Biochemist: The target is an OmpR/PhoB-type domain-containing protein from Arcobacteraceae, possibly just one domain of it. The site is mostly helical, with strand and loop residues alongside, and the binder is a 120-residue nanobody.

Target sequence: MNLNLSKEQQTKLDKKLKSNKQTLDEYLTSLVLKDIEGKYDLGKGFYYDLESNRLFDKKHEVVLLSKIENSILKYLILVQDENKKVSAEELYDKCWDRRKEFSVFTVRNFIKRIRDKTHYDIINNTSNIGYSIYPN

Starting nanobody: QVQLVESGGGMVQPGGSLRLSCAASGFSFSRYLMSWVRRAPGKGPEWVSSISGRRGRTLYADSVKGRFTISRDNAKNTLYLQMNSLKPEDTALYYCAKDVFGPGGLRGDWGQGTQVTVSS

Modelled complex:
């Protein structure tokens, strides 16, 4: 595929592809899907499709999530529109449908599981305030 | 105090359409996630759809995807559900709900509901 880019623009694109560890085809596919299908870009090559309830990596392959991991991502994506930081207690309250005693460590473990399957920076933690999805 | 008043329910044949409305008051409507929840005869509640406050991002239960469209008008403090291609299994009491996420549970403020009946 040939893009009509200046030398300077080609250099910037090459740096971005190298940083993201993406091929040009992967990068362009992500941009097109975001534009025409409204898939939510999480950064670092990951995106979430709210229609299929699936997380995809930069190679457009499904990243398998547990029910609770999936609910956490969906909730964070949904509430980002409201410029909101979400506490561990709120995540527990919204994302666990069977109520046990709240434990911040339970929530932290699930955040860690999501990060291990993706990238540390897709979920931001503002100390003593809460979690948010990584803004693009 | 939160008030949610649903309307627009009725009787319709399979394949038909209805548009539900929910008039909201007593809170800052545009700041809250809003949802539709339904309760079929003899069954527990089932989340249908959610919409975020300002950007209007939507979620749907698999059973209604492609047939139902949630929307909101923040200037009118009104939540909507456009229901197309209705099936007998869509027969239920439909509730407007404030601050219900759905996929993680149904806790939140609910209205009184509006009845939708799909029957030939």
């Amino acid at each position: 595929m040939n893009l009509n880019l200046s030398k300077e623009q080609q250099t910037k694109l090459d740096k971005k592809l190298k940083s993201n560890k993406q091929t040009l085809d992967e990068y362009l596919t992500s941009l097109v899907l975001k534009d025409i299908e409204g898939k939510y870009d999480l950064g670092k090559g990951f995106y979430y499709d709210l229609e299929s309830n699936r997380l995809f990596d930069k190679k457009h392959e499904v990243v398998l999530l547990s029910k609770i991991e999936n609910s956490i991502l969906k909730y964070l994506i949904l509430v980002q529109d409201e410029n909101k930081k979400v506490s561990a207690e709120e995540l527990y309250d919204k994302c666990w449908d069977r109520r046990k005693e709240f434990s911040v460590f339970t929530v932290r473990n699930f955040i860690k599981r999501i990060r291990d399957k993706t990238h540390y920076d897709i979920i931001n933690n503002t100390s003593n305030i809460g979690y948010s999805i990584y803004p693009n | 105090q939160v008030q949610l008043v649903e309307s627009g329910g009725g009787m319709v044949q399979p394949g038909g359409s209805l548009r539900l409305s929910c008039a909201a008051s007593g809170f800052s409507f545009s700041r809250y996630l809003m949802s539709w929840v339904r309760r079929a005869p003899g069954k527990g509640p089932e989340w249908v759809s959610s919409i975020s406050g300002r950007r209007g991002r939507t979620l749907y239960a698999d059973s209604v995807k492609g047939r139902f469209t949630i929307s909101r008008d923040n200037a009118k403090n009104t939540l909507y559900l456009q229901m197309n291609s209705l099936k007998p299994e869509d027969t239920a009491l439909y509730y407007c709900a404030k601050d219900v996420f759905g996929p993680g549970g149904l806790r939140g403020d609910w209205g009184q509901g509006t009845q939708v009946t799909v029957s030939s």

Structural biologist: Both chains are numbered sequentially, with no antibody numbering scheme. Every structure and binding effect here is computed rather than measured. Each variant is made from the best design so far, the parent, and compared with it.

Biochemist: The binder's F101, in CDR3, rests against target S71, K74, Y75, L78 and K94. Is F101L neutral for binding?

Structural biologist: No, it's predicted to be highly detrimental, and the variant has no reliable pose. Leucine is still hydrophobic, but probably cannot cover the surface that the flat ring does.

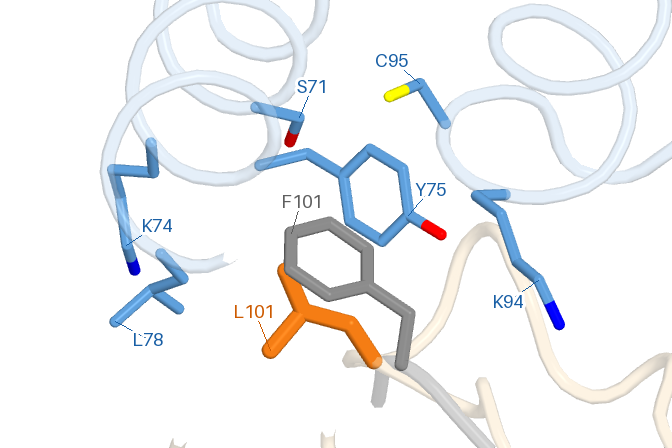
F101L beside target S71, K74, Y75, L78 and K94, with the old side chain gray, the new one orange and target residues blue. Each close-up shows one of several predicted models, with close polar atoms joined by dashes; the discussion ignores those that don't recur across predictions.

Biochemist: Its neighbor V100 makes no consistent contact with the target. What happens to affinity with V100P?

Structural biologist: Predicted affinity falls sharply, and the binding geometry becomes uncertain. Direct contacts don't explain this. Proline restricts the backbone and removes an amide hydrogen, so it may distort the loop that presents F101.

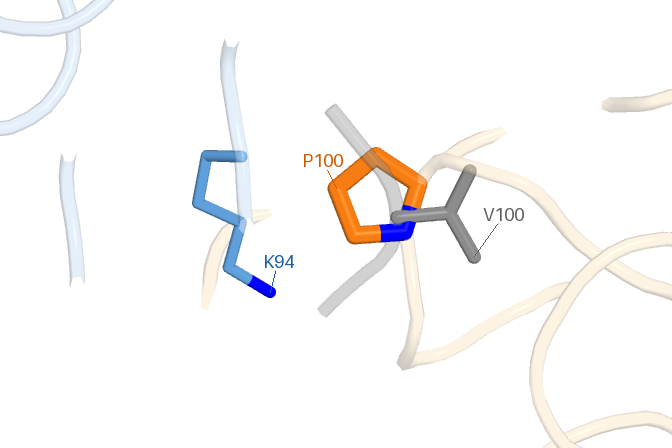
V100P laid onto the parent's pose, near target K94.

Biochemist: F101A trims the ring lying against target Y75 and its neighbors to a methyl group. Is that variant tighter or looser than the parent?

Structural biologist: Much looser in the prediction, with no convincing placement on the target. Alanine presumably leaves most of the ring's space empty.

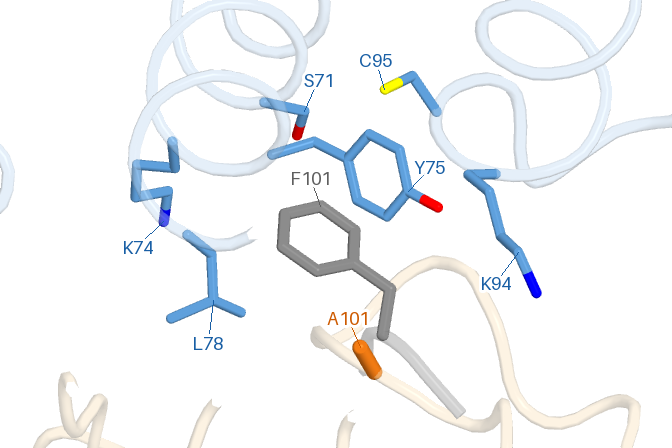
F101A laid onto the parent's pose, among target S71, K74, Y75, L78 and K94.

Biochemist: In CDR2, S52 touches target L78 and hydrogen-bonds to target D81. How does S52W change binding?

Structural biologist: It severely erodes predicted binding, and no dependable complex emerges. Tryptophan removes the hydroxyl and is probably too bulky for a position so close to the target helix.

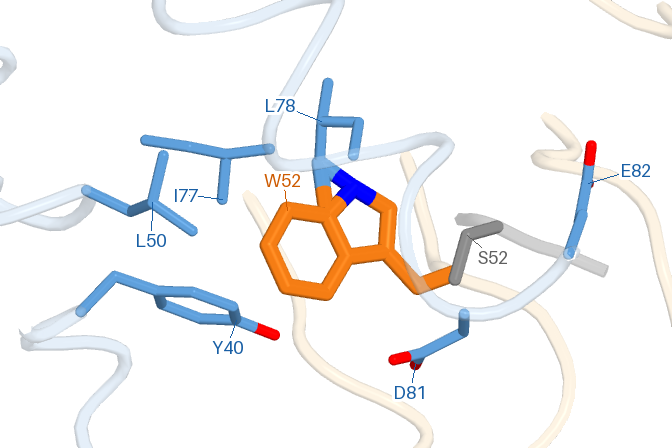
S52W with target Y40, L50, I77, L78, D81 and E82.

Biochemist: F101T puts a small polar residue where the ring meets target K74, Y75, L78 and K94. How does it compare with the parent?

Structural biologist: It's expected to underperform by a wide margin, and its pose is unresolved. Threonine likely offers too little reach and nonpolar surface to replace the ring.

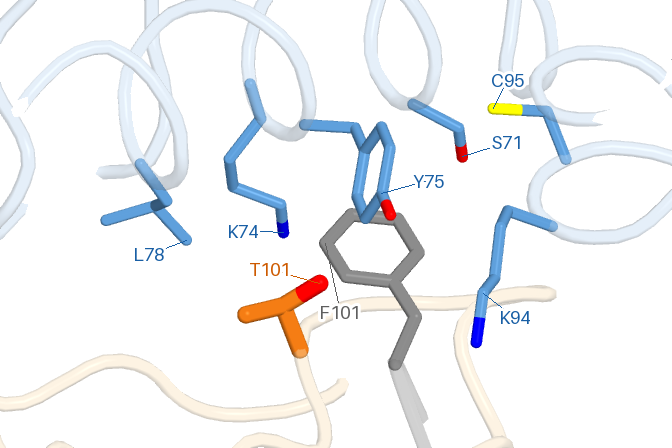
F101T with target S71, K74, Y75, L78 and K94.

Biochemist: Back to the binder's S52, beside target L78 and D81. Is S52I a neutral change?

Structural biologist: No, it's computed to be very harmful, with no trustworthy pose. Like tryptophan, isoleucine adds bulk and lacks the hydroxyl, so either crowding or a lost hydrogen bond could be responsible.

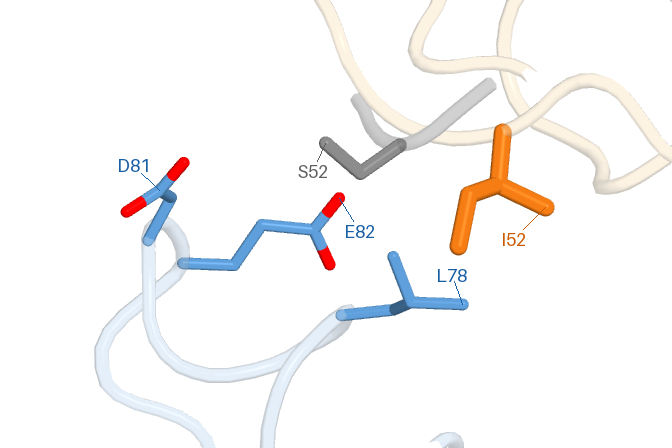
S52I with target L78, D81 and E82.

Biochemist: L59 in CDR2 lies against target L50 and L78. What does L59E do to affinity?

Structural biologist: Modelled affinity falls, and the binder cannot be placed with confidence. A carboxylate is costly to strip of water, and two leucines probably offer it little in return.

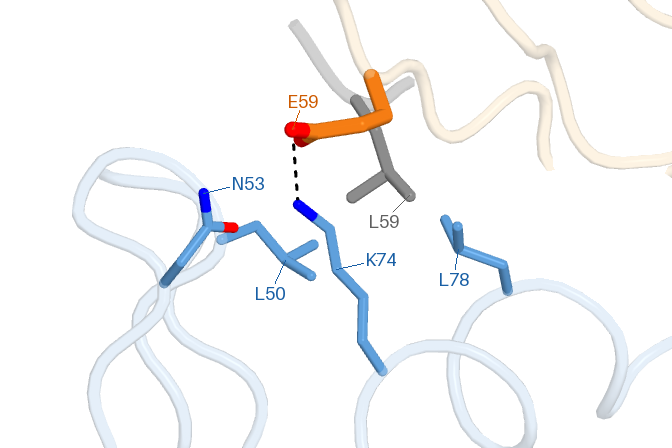
L59E with target L50, N53, K74 and L78.

Biochemist: The binder's S50, also in CDR2, only grazes target L78. Is the S50R variant tighter or looser?

Structural biologist: Far looser, by prediction, and without a settled pose. Serine has little contact to lose, so the likelier problem is fitting a long, charged side chain beside that leucine.

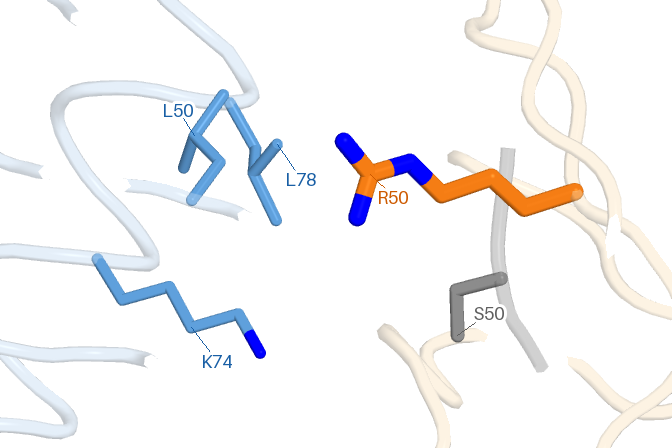
S50R with target L50, K74 and L78.

Biochemist: In CDR1, L33 leans on target L78. How does L33W affect binding?

Structural biologist: It greatly weakens computed binding. There is no reliable complex to inspect, but tryptophan's double ring may be too large for the space.

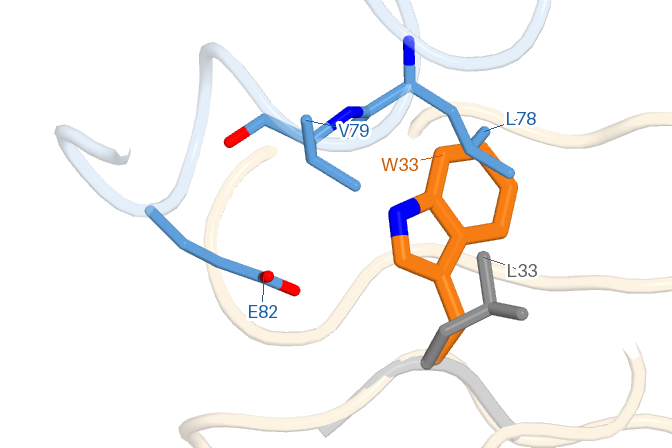
L33W laid onto the parent's pose, near target L78, V79 and E82.

Biochemist: R54 in CDR2 hydrogen-bonds to the backbone of target D81 and touches target E82. How does R54I fare?

Structural biologist: It's predicted to underperform the parent, and its placement is uncertain. Isoleucine's side chain cannot donate a hydrogen bond and probably suits this acidic patch less well. The starting design remains the parent.

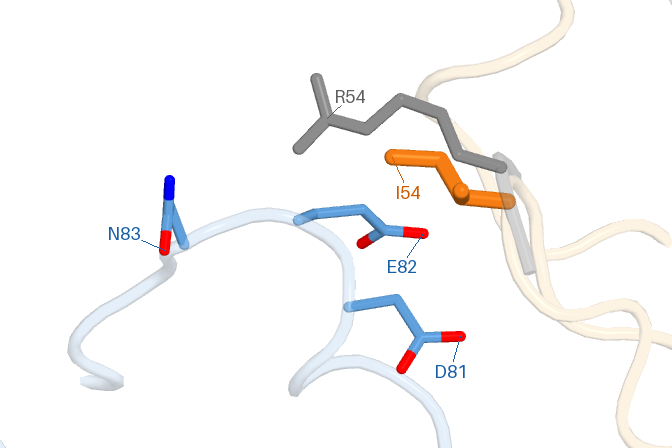
R54I with target D81, E82 and N83.

Biochemist: R57, in the same loop, rests on target Y40. Is R57I neutral?

Structural biologist: No, it's predicted to be beneficial, and this variant becomes the parent. I57 keeps target Y40 and adds L50 and I77, a hydrophobic cluster that plausibly prefers a branched, nonpolar partner. Binder S50 now settles against target L78, and binder S52 and R54 gain contacts with target D81. The gain comes despite CDR3 losing D99's salt bridge to target K94 and P103's contact with target K74.

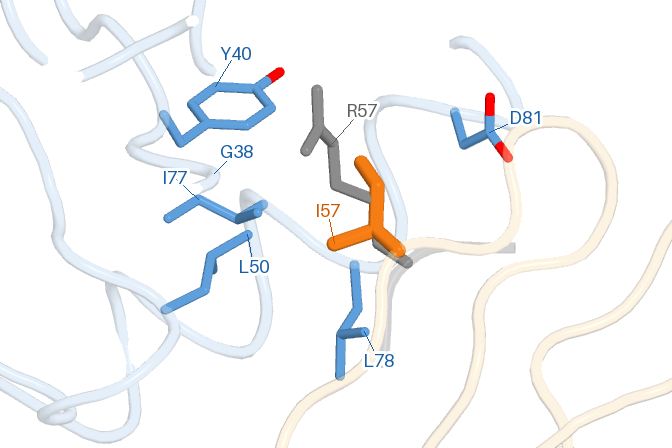
R57I with target Y40, L50, I77, L78 and D81.

Biochemist: In this parent, D99 of CDR3 hydrogen-bonds through its backbone to target K94. What happens to affinity with D99Y?

Structural biologist: Predicted affinity falls. Y99 keeps that bond, touches target K84 and hydrogen-bonds to target K84 and E90, while binder R55 loses a hydrogen bond to the backbone of target N136. The contacts don't readily explain the decline, though removing a negative charge near two lysines may matter.

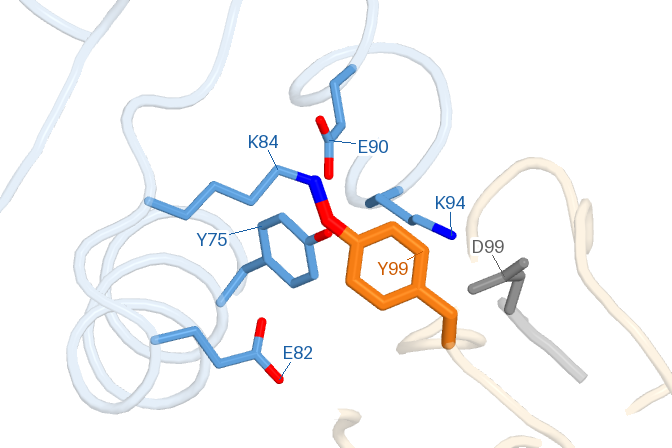
D99Y with target Y75, E82, K84, E90 and K94.

Biochemist: G102 in CDR3 just brushes target K94. Is the G102A variant tighter or looser?

Structural biologist: Neither; computed affinity roughly matches the parent's, and the mutation isn't kept. A102 has no consistent contact, and the pose shifts. Binder R54 and D99 gain salt bridges to target D81 and K94, respectively, and binder I57 reaches target L78. Meanwhile binder S50 leaves target L78, and binder S52 loses its hold on target D81. These changes may cancel out.

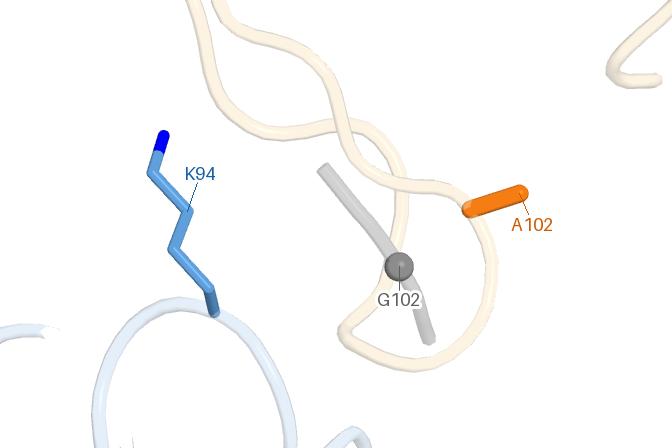
G102A with target K94.

Biochemist: With I57 in place, binder F101 still sits against target S71, K74, Y75, L78 and K94. How does F101A change binding here?

Structural biologist: It again erodes predicted binding severely, leaving no credible pose. The improved CDR2 apparently cannot make up for the missing ring.

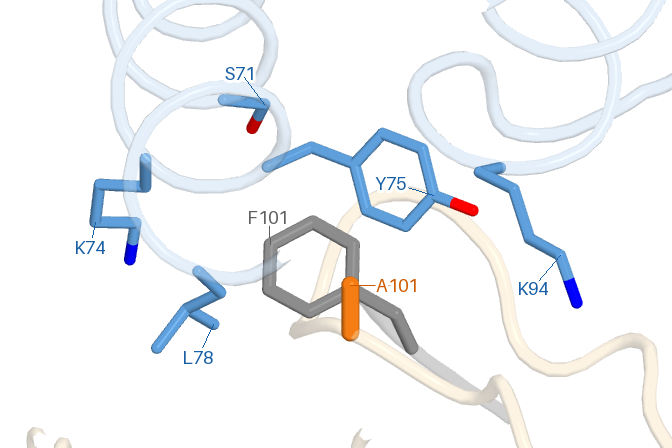
F101A with target S71, K74, Y75, L78 and K94.

Biochemist: The parent's L33 touches target L78, and its backbone hydrogen-bonds to target E82. How does L33F compare?

Structural biologist: It's expected to outperform the parent by a large margin, and is carried forward with I57. F33 keeps both contacts and adds target Y75 and V79. A single ring seems to fill space that leucine leaves open, whereas tryptophan, tried in the earlier parent, may overfill it.

Elsewhere, binder D99 regains its salt bridge to target K94 but approaches the like-charged target E90. Binder R55 gains a hydrogen bond to target Q80 and loses its salt bridge to target D81. Packing is also lost between binder S52 and target D81, and between binder L59 and target L50.

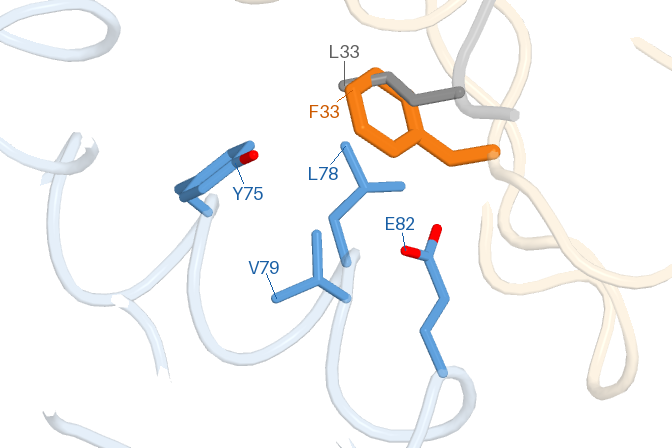
L33F with target Y75, L78, V79 and E82.

Biochemist: Binder F33 now lies against target Y75, L78 and V79. Is F33R neutral?

Structural biologist: No, it's strongly detrimental in the prediction. R33 still touches target L78 and V79, hydrogen-bonds to Y75 and forms salt bridges with E82 and E90. However, it sits near the target's positive K84, binder D99 loses its salt bridge to target K94, and framework K65 loses a hydrogen bond to target L50's backbone. The new polar contacts probably don't repay the loss of aromatic packing and the partial burial of a charge.

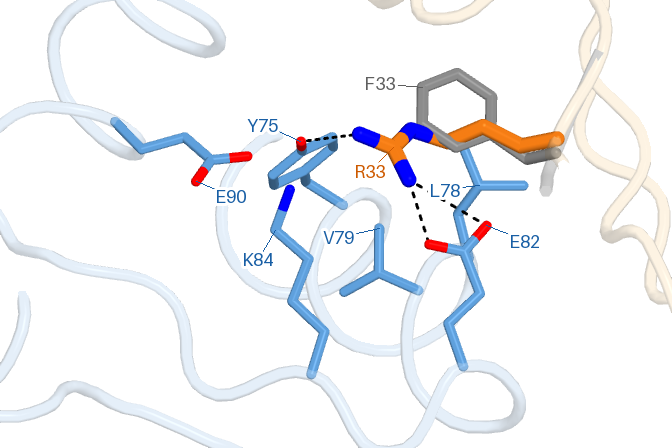
F33R with target Y75, L78, V79, E82, K84 and E90.

Biochemist: R55 in CDR2 hydrogen-bonds to target Q80, holds target D81 through packing and a backbone hydrogen bond, and lies near the like-charged target K34. What happens to affinity with R55Y?

Structural biologist: Modelled affinity falls steeply. Y55 keeps both D81 contacts but loses the bond to Q80, and binder D99's salt bridge to target K94 disappears. Those losses may outweigh any relief of repulsion from K34.

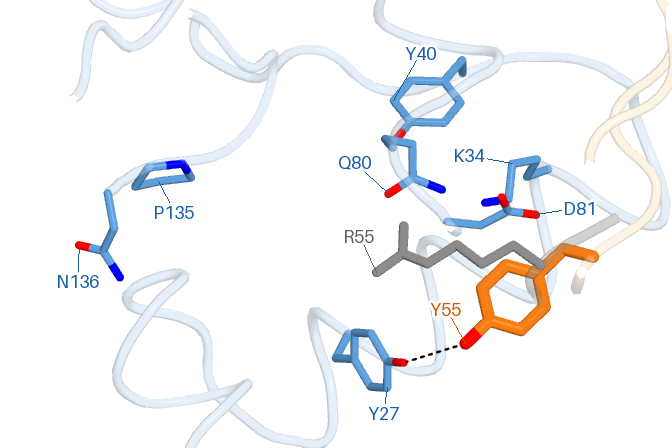
R55Y with target K34, Y40, Q80, D81, P135 and N136.

Biochemist: Which design comes out best overall?

Structural biologist: The one carrying R57I and L33F. Its predicted binding is far better than the starting design's, and its interface is modelled with confidence.

Final nanobody: QVQLVESGGGMVQPGGSLRLSCAASGFSFSRYFMSWVRRAPGKGPEWVSSISGRRGITLYADSVKGRFTISRDNAKNTLYLQMNSLKPEDTALYYCAKDVFGPGGLRGDWGQGTQVTVSS

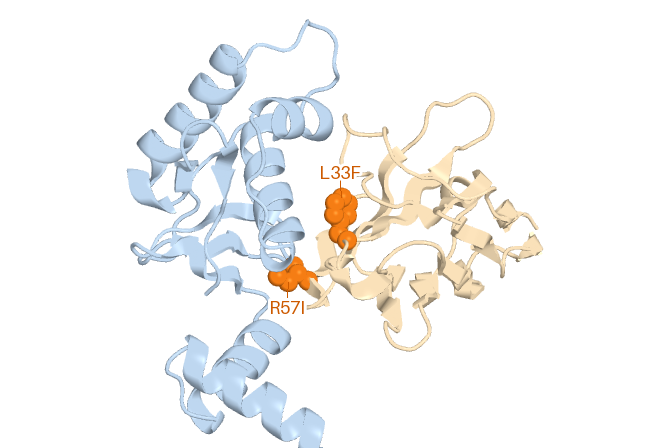
The whole final complex, with the target pale blue, the binder pale orange and the side chains from L33F and R57I as orange spheres.

Biochemist: So what does this target want from a binder?

Structural biologist: The predictions favor well-fitted hydrophobic side chains around target L78. On the binder, that means phenylalanine at both 33 and 101, each meeting target Y75 and L78, isoleucine at 57 against target Y40, L50 and I77, and leucine at 59. Around that core they favor keeping the binder's polar residues: a small serine at 52 and arginines at 54 and 55 near target D81, and aspartate at 99 beside target K94.

They disfavor smaller, nonaromatic residues at binder position 101, proline at 100, bulk at 50 or 52, glutamate at 59, and tryptophan or arginine at 33. Extra hydrogen bonds or salt bridges alone don't guarantee better predicted binding; both improvements here accompany broader nonpolar packing.